# Designing a nanobody against elongation factor 1-beta

The target was elongation factor 1-beta from a Thermoproteota archaeon.

Target sequence: MGKVIVVAKVLPSDLSINLENLYQEVKSNLPENIELKGYKIEPVAFGLNSLKLFFAIPDNLEGGTSKIEEFLMKIKGIEQVEIEFISLL

Starting nanobody, numbered sequentially along the chain: QVQLVESGGGLVQAGDSLTLSCAASGRTVGRFSYGWFRQHPGKEREFVASILSIGNITYYADSVKGRFTISRDDVKNMVYLQMNSLKPEDTAVYYCAAHLQEDEGGVRTQKEYWGQGTQVTVSS

A model of the two together, with the target as the first chain:
């Protein structure tokens, strides 16, 4: 049973949201069978940054990347989630 | 080269509405994120609103939320700021800005372009 890396780009709902705190919220509420391998904070425009999250999930996880999207959209302060990349380990 | 030209500024009374326009021209105008900034006398420019190139997602400074709306028309290469319920503290020079991320030879660069500004004055 292998794992896949899923890269998700997260935009905050408001400029006042601290992306480090948002990362900690994600980390603290991870669903079963989803690992958080790391993150990056990247500039977008005019002082807005995105939070990139690197997840590892089993390649047979029911729901696949949709489970990650549903999880992230439930976290307060997330406006948009985009799955950017999926890679096999 | 990118040019941004603001228009629509003027003198209005508190409570009035005003629409600012920004005409964008140049080789790559369709991939920009746009913003409006303002500068009060003797102060640095402050952020007002932005609209991203992807998803048309918008952001606003707390001081203008619920009163101002940024929009774009990519067919006309126009950016707008609808300002409602204007207050004397909204008095400032308003600047249109464009942000472009370029990839050239594998190197990602950020470029910002600014208009010359348009004066908005709100009297009580």
């Amino acid at each position: 049973m292998g794992k896949v890396i899923v890269v998700a780009k997260v935009l905050p709902s408001d400029l006042s949201i601290n992306l480090e705190n948002l990362y900690q919220e994600v980390k603290s509420n991870l669903p079963e069978n989803i690992e958080l391998k790391g993150y990056k904070i990247e500039p977008v425009a005019f002082g807005l940054n995105s939070l990139k999250l690197f997840f590892a999930i089993p390649d047979n996880l029911e729901g696949g990347t949709s489970k990650i999207e549903e999880f992230l959209m439930k976290i307060k302060g997330i406006e948009q989630v985009e799955i950017e990349f999926i890679s096999l380990l | 080269q990118v040019q941004l030209v603001e228009s629509g500024g003027g003198l209005v009374q508190a409570g009035d509405s005003l629409t600012l326009s920004c005409a964008a021209s140049g080789r790559t105008v369709g991939r920009f994120s746009y913003g409006w900034f303002r500068q009060h006398p003797g102060k640095e420019r402050e952020f007002v609103a932005s609209i991203l190139s992807i998803g048309n997602i918008t952001y606003y400074a707390d001081s203008v939320k619920g009163r101002f709306t940024i929009s774009r028309d990519d067919v006309k290469n126009m950016v707008y700021l609808q300002m409602n319920s204007l207050k004397p503290e909204d008095t400032a020079v308003y600047y249109c800005a464009a942000h472009l991320q370029e990839d050239e030879g594998g190197v990602r660069t950020q470029k910002e372009y600014w208009g010359q500004g348009t004066q908005v004055t709100v009297s009580s």

All structures and binding outcomes here were computed by a structure prediction model; none was measured.

## Step 1: L52Y/Y59F

The CDR2 mutations L52Y/Y59F were predicted to be very harmful, so the starting design remained the baseline. The nanobody's Leu52 had rested against target Val44 and Leu48. Its Tyr59 had hydrogen-bonded to the backbone of target Pro12 and lain against target Asp14, Leu15 and Leu48. The variant could not be placed reliably, but crowding at 52 or the missing hydroxyl at 59 might have been responsible.

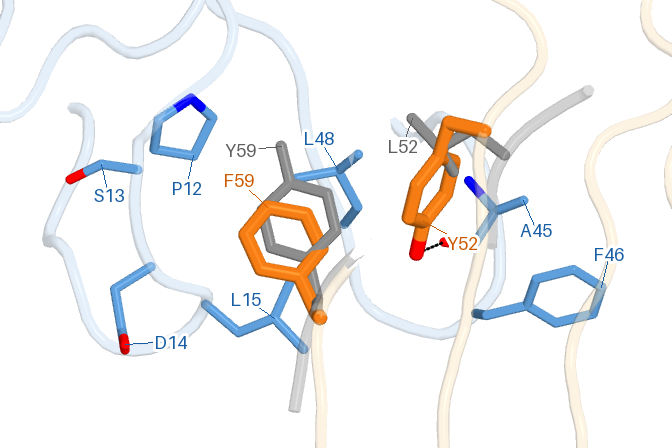
Y59F and L52Y near target Pro12, Leu15 and Leu48, with old side chains gray, new ones orange and target residues blue. The close-ups each come from a single predicted structure, whose polar contacts are dashed; the text goes by what most predictions agree on, which may be fewer bonds.

## Step 2: Y34M/Q110P

Y34M in CDR1 with Q110P in CDR3 was expected to hurt badly and was dropped. Met34, like the tyrosine, only grazed target Phe46. Pro110 lost the glutamine's faint contact with target Val44, and the binder's Leu52 lost that valine too. These modest losses hardly explained the result, though proline's rigid backbone may have reshaped CDR3.

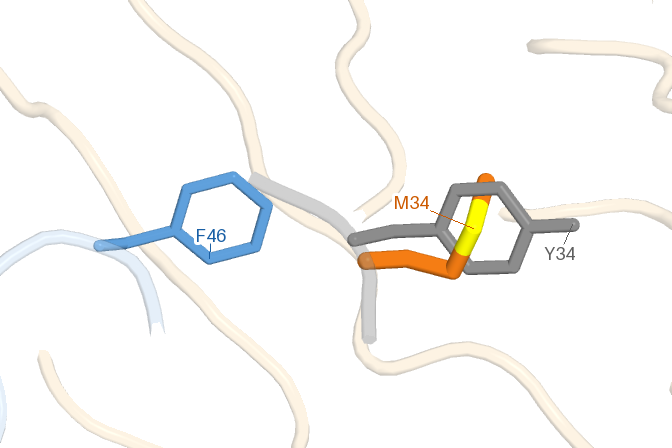
Y34M beside target Phe46.

## Step 3: G35A/S50M

G35A in CDR1 and S50M in CDR2 were together predicted to be helpful and formed the new baseline. The original glycine and serine had scarcely reached target Phe46. Ala35 now pressed against it, while Met50 spanned target Leu15, Ala45, Phe46 and Leu48. Added nonpolar bulk probably filled space around this hydrophobic patch, outweighing the loss of contact between the binder's Leu52 and target Val44.

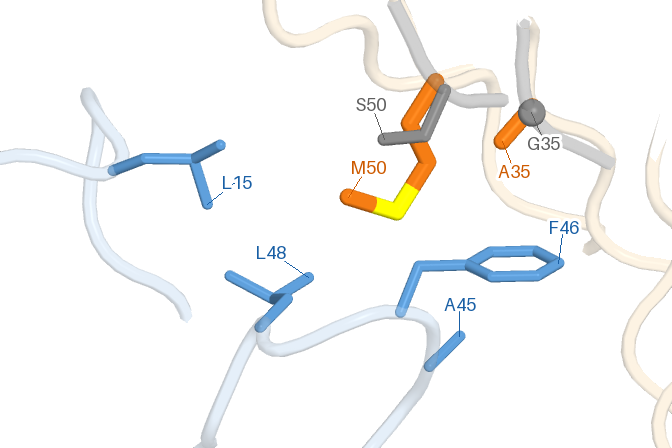
S50M and G35A with target Leu15, Ala45, Phe46 and Leu48.

## Step 4: Y59S/A97V

A large predicted harm ruled out Y59S/A97V, and no dependable complex emerged. Serine kept a hydroxyl at 59, but was probably too short to reach target Pro12 or cover the nearby leucines. Ala97 in CDR3 already touched target Phe46, so a branched valine may not have fitted.

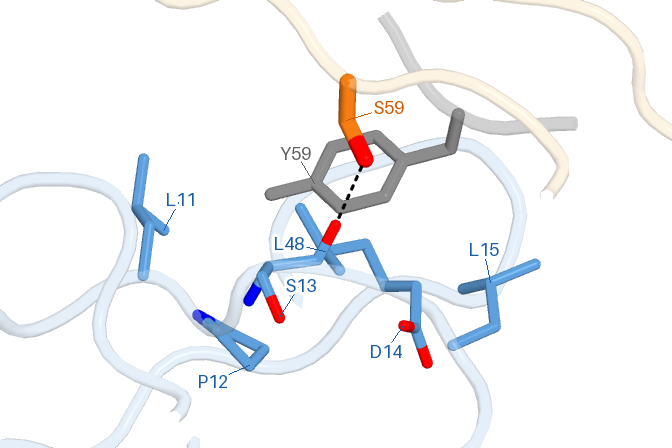
Y59S near target Pro12, Asp14, Leu15 and Leu48.

## Step 5: G55K/Q101W

G55K in CDR2 with Q101W in CDR3 was expected to help, and both joined the baseline. Neither original residue had made lasting contact with the target. Lys55 just brushed target Gln80, whereas Trp101 lay against target Pro43 and hydrogen-bonded to the backbone of target Val44. Tryptophan suits such a site because it offers both a broad nonpolar face and a hydrogen-bond donor, although its share of the gain was not isolated.

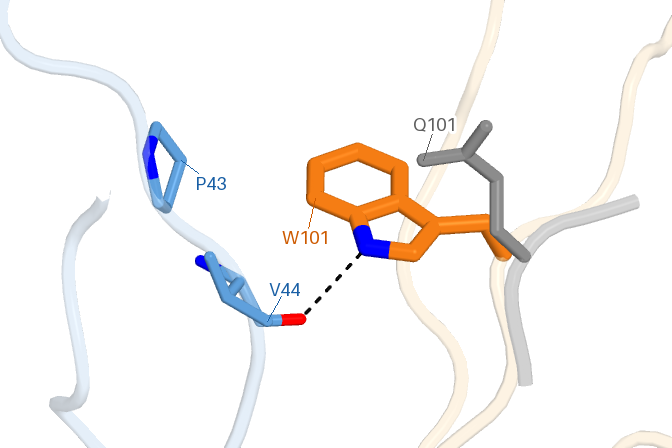
Q101W beside target Pro43 and Val44.

## Step 6: Y59R/W101Q

Y59R/W101Q was predicted to be strongly harmful and was discarded. Arg59 kept the hydrogen bond to target Pro12 and added a salt bridge with target Glu79, but gave up the ring's contacts with target Asp14, Leu15 and Leu48. Gln101 lost the bond to target Val44 and barely reached target Pro43, while the binder's Met50 left target Ala45. One salt bridge apparently could not repay these losses.

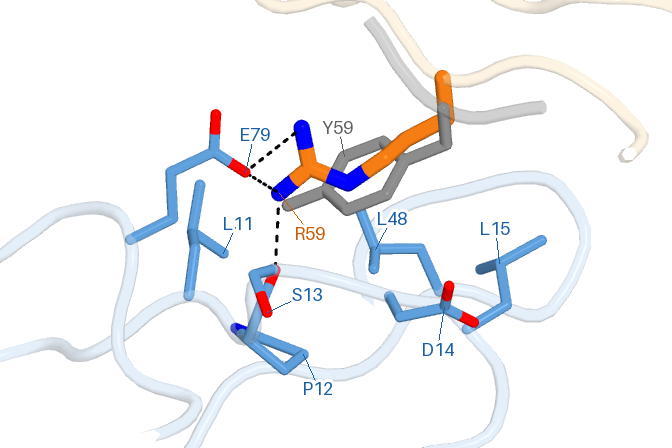
Y59R with target Pro12, Leu15, Leu48 and Glu79.

## Step 7: L52M/Y59F

The seemingly conservative pair L52M/Y59F was expected to hurt severely, leaving the baseline unchanged. Leu52 had touched target Val44 and Leu48 in this baseline; Met52 met target Leu11 instead. Phe59 contacted target Leu11 and Leu48, but lost Asp14, Leu15 and the hydrogen bond to Pro12. The tyrosine hydroxyl may have held the ring in place, though the methionine could also have caused the shift.

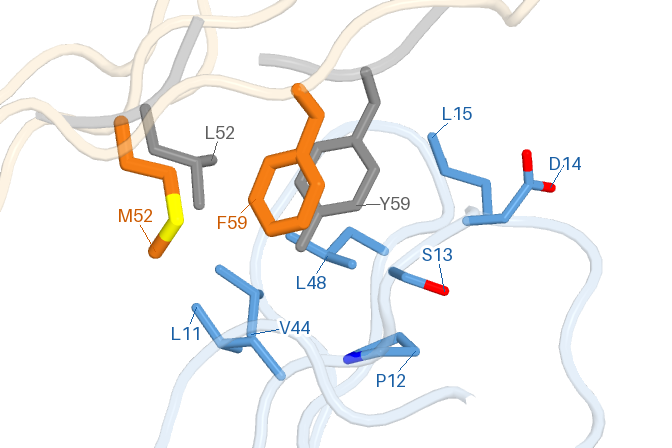
Y59F and L52M among target Leu11, Pro12, Leu15, Val44 and Leu48.

## Step 8: Y34W/A97R

Y34W/A97R was set aside as very harmful in the prediction, which gave no trustworthy arrangement of the two proteins. Tyr34 had only skimmed target Phe46, while Ala97 sat directly against it. A long, charged arginine seemed ill suited to that nonpolar contact, and the larger tryptophan may have added strain.

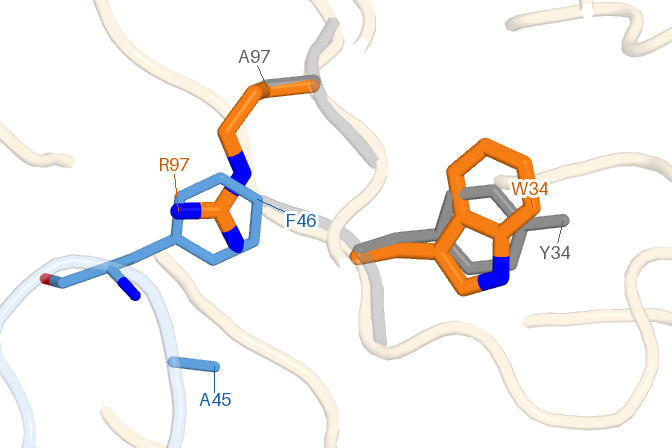
A97R and Y34W near target Ala45 and Phe46, with the variant overlaid on the earlier design's pose.

## Step 9: A35T/L52F

A35T/L52F was also expected to hurt greatly and was not kept. Its binding position was uncertain, so new contacts could not be read. Threonine brought a branch and a hydroxyl where alanine had met target Phe46, and phenylalanine enlarged the residue beside target Leu48. Either might have overfilled its site.

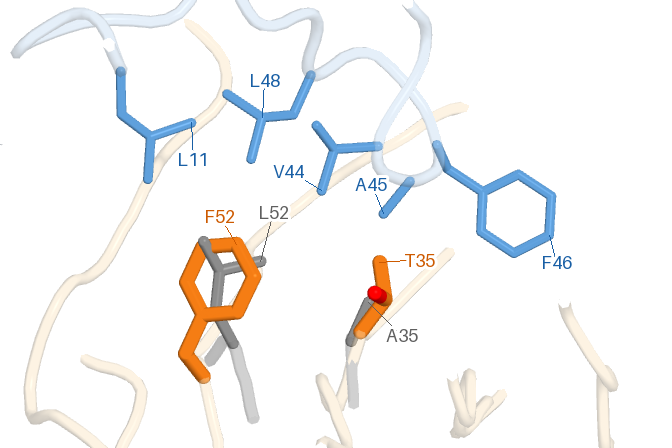
L52F and A35T near target Val44, Phe46 and Leu48.

## Step 10: S33F/E112V

With S33F in CDR1 and E112V in CDR3, the predicted harm was large, and the baseline stood. Ser33 had lightly touched target Ala45 and Phe46, whereas Phe33 rested on target Val44 and Ala45. Val112, however, retained little of the glutamate's contact with target Phe46. Glutamate's methylene groups can lie against a ring, and valine may have lacked the reach.

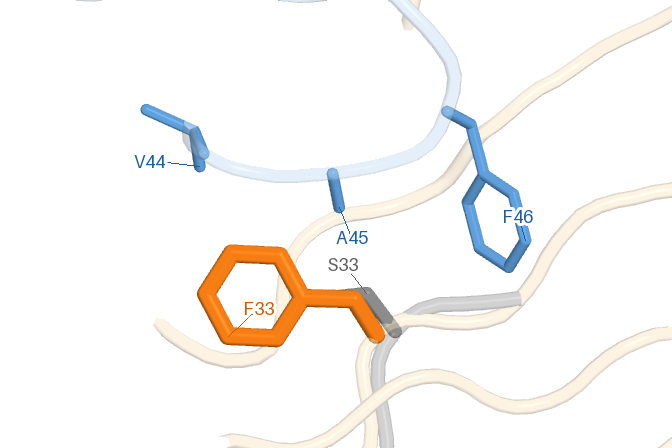
S33F beside target Val44, Ala45 and Phe46.

## Step 11: K55Y/W101V

K55Y/W101V was predicted to be harmful, though less drastically, and was rejected. Tyr55 made fuller contact with target Gln80 than lysine had. Val101 no longer engaged the target, forfeiting both the contact with Pro43 and the hydrogen bond to Val44. That loss plausibly outweighed any gain at 55.

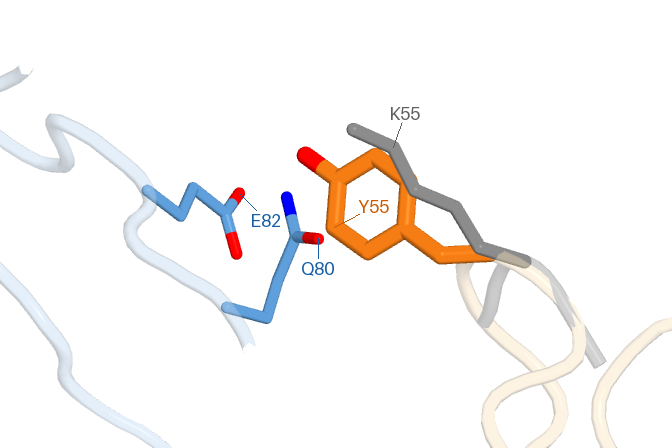
K55Y near target Gln80 and Glu82.

## Step 12: Y59R/A97D

Y59R/A97D was expected to hurt heavily and went no further. No reliable binding mode was found. Arginine again replaced the ring that had covered target Leu15 and Leu48, while aspartate put a charge where alanine had met target Phe46. Burying a carboxylate without a polar partner is generally costly.

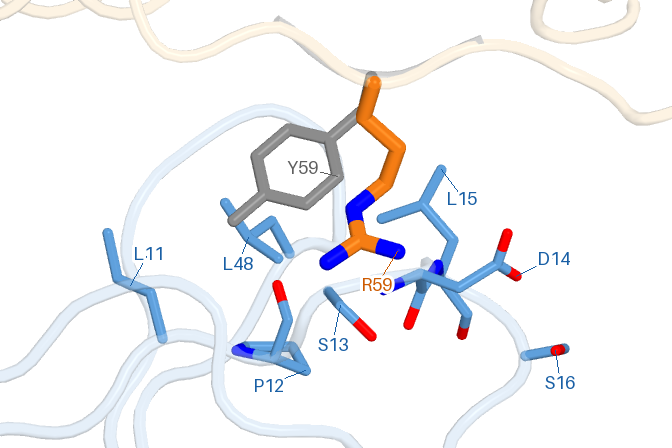
Y59R near target Pro12, Asp14, Leu15 and Leu48, with the variant overlaid on the earlier design's pose.

## Step 13: M50I/I54T

The CDR2 pair M50I/I54T was predicted to be highly harmful, so the baseline was retained. Ile50 still touched target Ala45 and Phe46 but missed Leu48. Thr54 lost the isoleucine's slight contacts with target Leu11 and Gln80. Methionine's long, flexible chain may have bridged the hydrophobic patch better than a shorter, branched one.

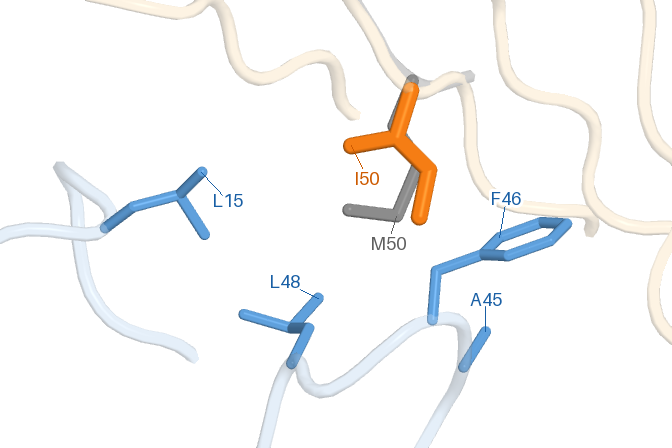
M50I with target Ala45, Phe46 and Leu48.

## Step 14: Y59D/A97L

Severe harm was predicted for Y59D/A97L, which yielded no convincing complex and was abandoned. Aspartate removed the ring at 59 and may have been repelled by target Asp14. Leucine preserved the nonpolar character of position 97, but perhaps needed more room than target Phe46 allowed.

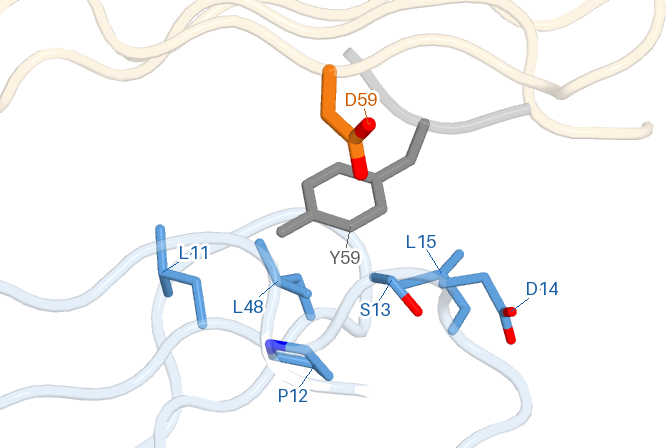
Y59D near target Pro12, Asp14, Leu15 and Leu48.

## Step 15: T28D/S33D

The CDR1 mutations T28D/S33D were expected to help and entered the baseline. Position 28 made no sustained target contact before or after. Asp33 settled against target Ala45, which serine had only brushed. In the binder's CDR2, Ile54 and Lys55 gained firm contact with target Gln80, and Ile57 with target Glu79. Neither aspartate formed a salt bridge with the target, so the benefit may have come from a subtle repositioning of the loops.

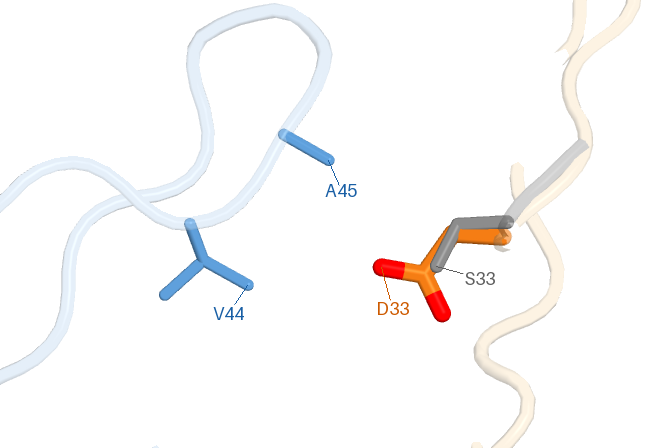
S33D beside target Val44 and Ala45.

## Step 16: A35V/Y59K

A35V/Y59K was predicted to be very harmful and was not adopted. The model could not settle on a placement. Valine may have crowded target Phe46 where alanine had fitted. Lysine might in principle have attracted target Asp14, but it offered no flat ring to cover the neighboring leucines.

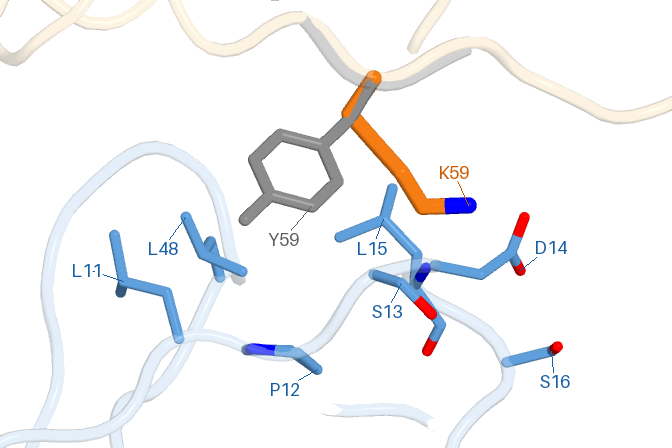
Y59K near target Pro12, Asp14, Leu15 and Leu48, with the variant overlaid on the earlier design's pose.

## Step 17: M50W/I54T

M50W/I54T left the baseline in place, as it was expected to hurt substantially. Here too the complex was poorly defined. A rigid tryptophan may not have fitted where methionine lay among target Ala45, Phe46 and Leu48. The smaller threonine may also have weakened the contact between position 54 and target Gln80.

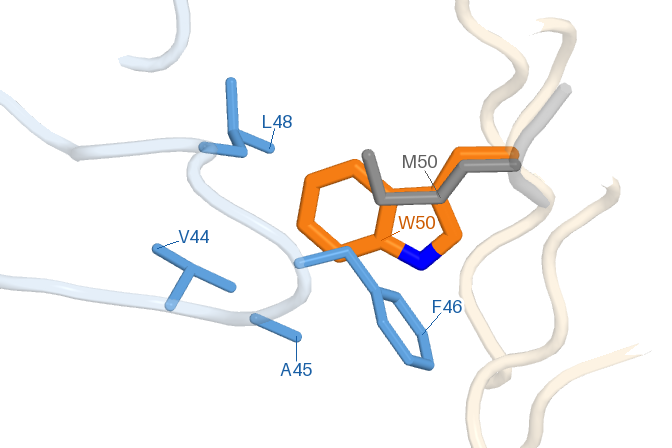
M50W near target Ala45, Phe46 and Leu48.

## Step 18: D33S/W101Q

Restoring two original residues with D33S/W101Q was predicted to be harmful, and neither was carried forward. Ser33 only grazed target Ala45 and Phe46, and the binder's Ile54 lost its hold on target Gln80. Gln101 again lacked the hydrogen bond to target Val44 and scarcely met target Pro43. The harm was milder than in step 6, which hinted that replacing Tyr59 had added to that loss, although the baselines differed.

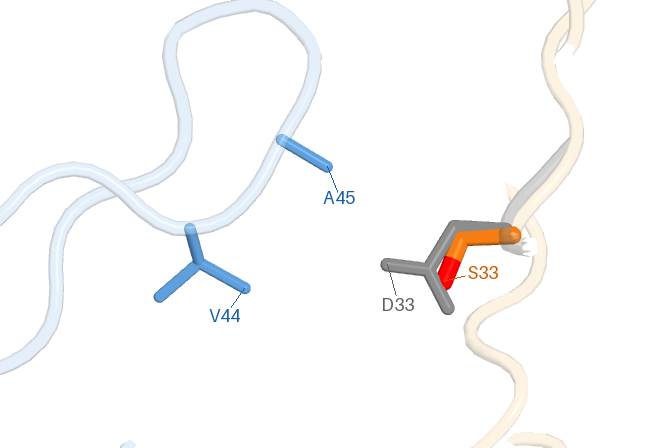
D33S beside target Val44 and Ala45.

## The resulting design

The best design came from step 15 and carried T28D/S33D/G35A/S50M/G55K/Q101W. It was predicted to bind far better than the starting nanobody, with a confidently modelled interface.

Final sequence: QVQLVESGGGLVQAGDSLTLSCAASGRDVGRFDYAWFRQHPGKEREFVAMILSIKNITYYADSVKGRFTISRDDVKNMVYLQMNSLKPEDTAVYYCAAHLWEDEGGVRTQKEYWGQGTQVTVSS

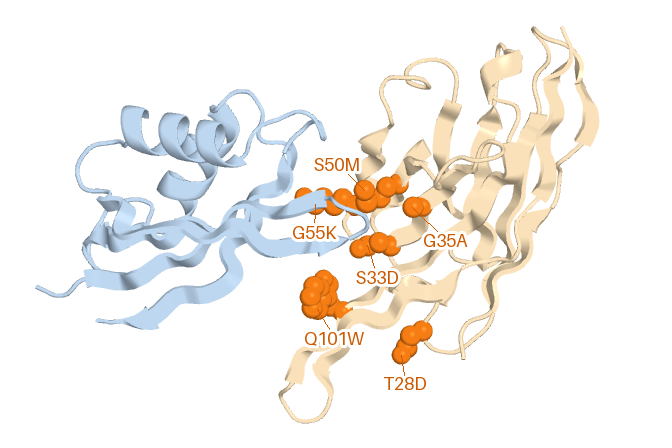
The whole final complex, with the target pale blue, the binder pale orange and side chains that differ from the start as orange spheres.

## What this target wanted from a binder

The predictions favored a close fit around target Phe46, supplied by the binder's Ala35, Phe37, Met50, Ala97, His99 and Glu112. Alanine appeared to be the right size at 35 and 97, while flexible Met50 reached across to target Leu48, which the binder's Leu52 also touched.

They also favored aromatic side chains that could hydrogen-bond to the target's backbone: Tyr59 to target Pro12, and His99 and Trp101 to target Val44. At the margins, the preferred design placed Asp33 on target Ala45 and Ile54, Lys55 and Ile57 around target Glu79 and Gln80. Framework Phe47 covered target Leu15, and framework Lys65 formed a salt bridge with target Asp14, despite the like charge of the binder's Asp62 nearby.

The predictions argued against replacing Tyr59, Leu52 or Trp101, exceeding alanine's size at 35 or 97, charging position 97, and putting a branched or bulky residue at 50. Because every step changed two residues, these preferences remained inferences from paired mutations.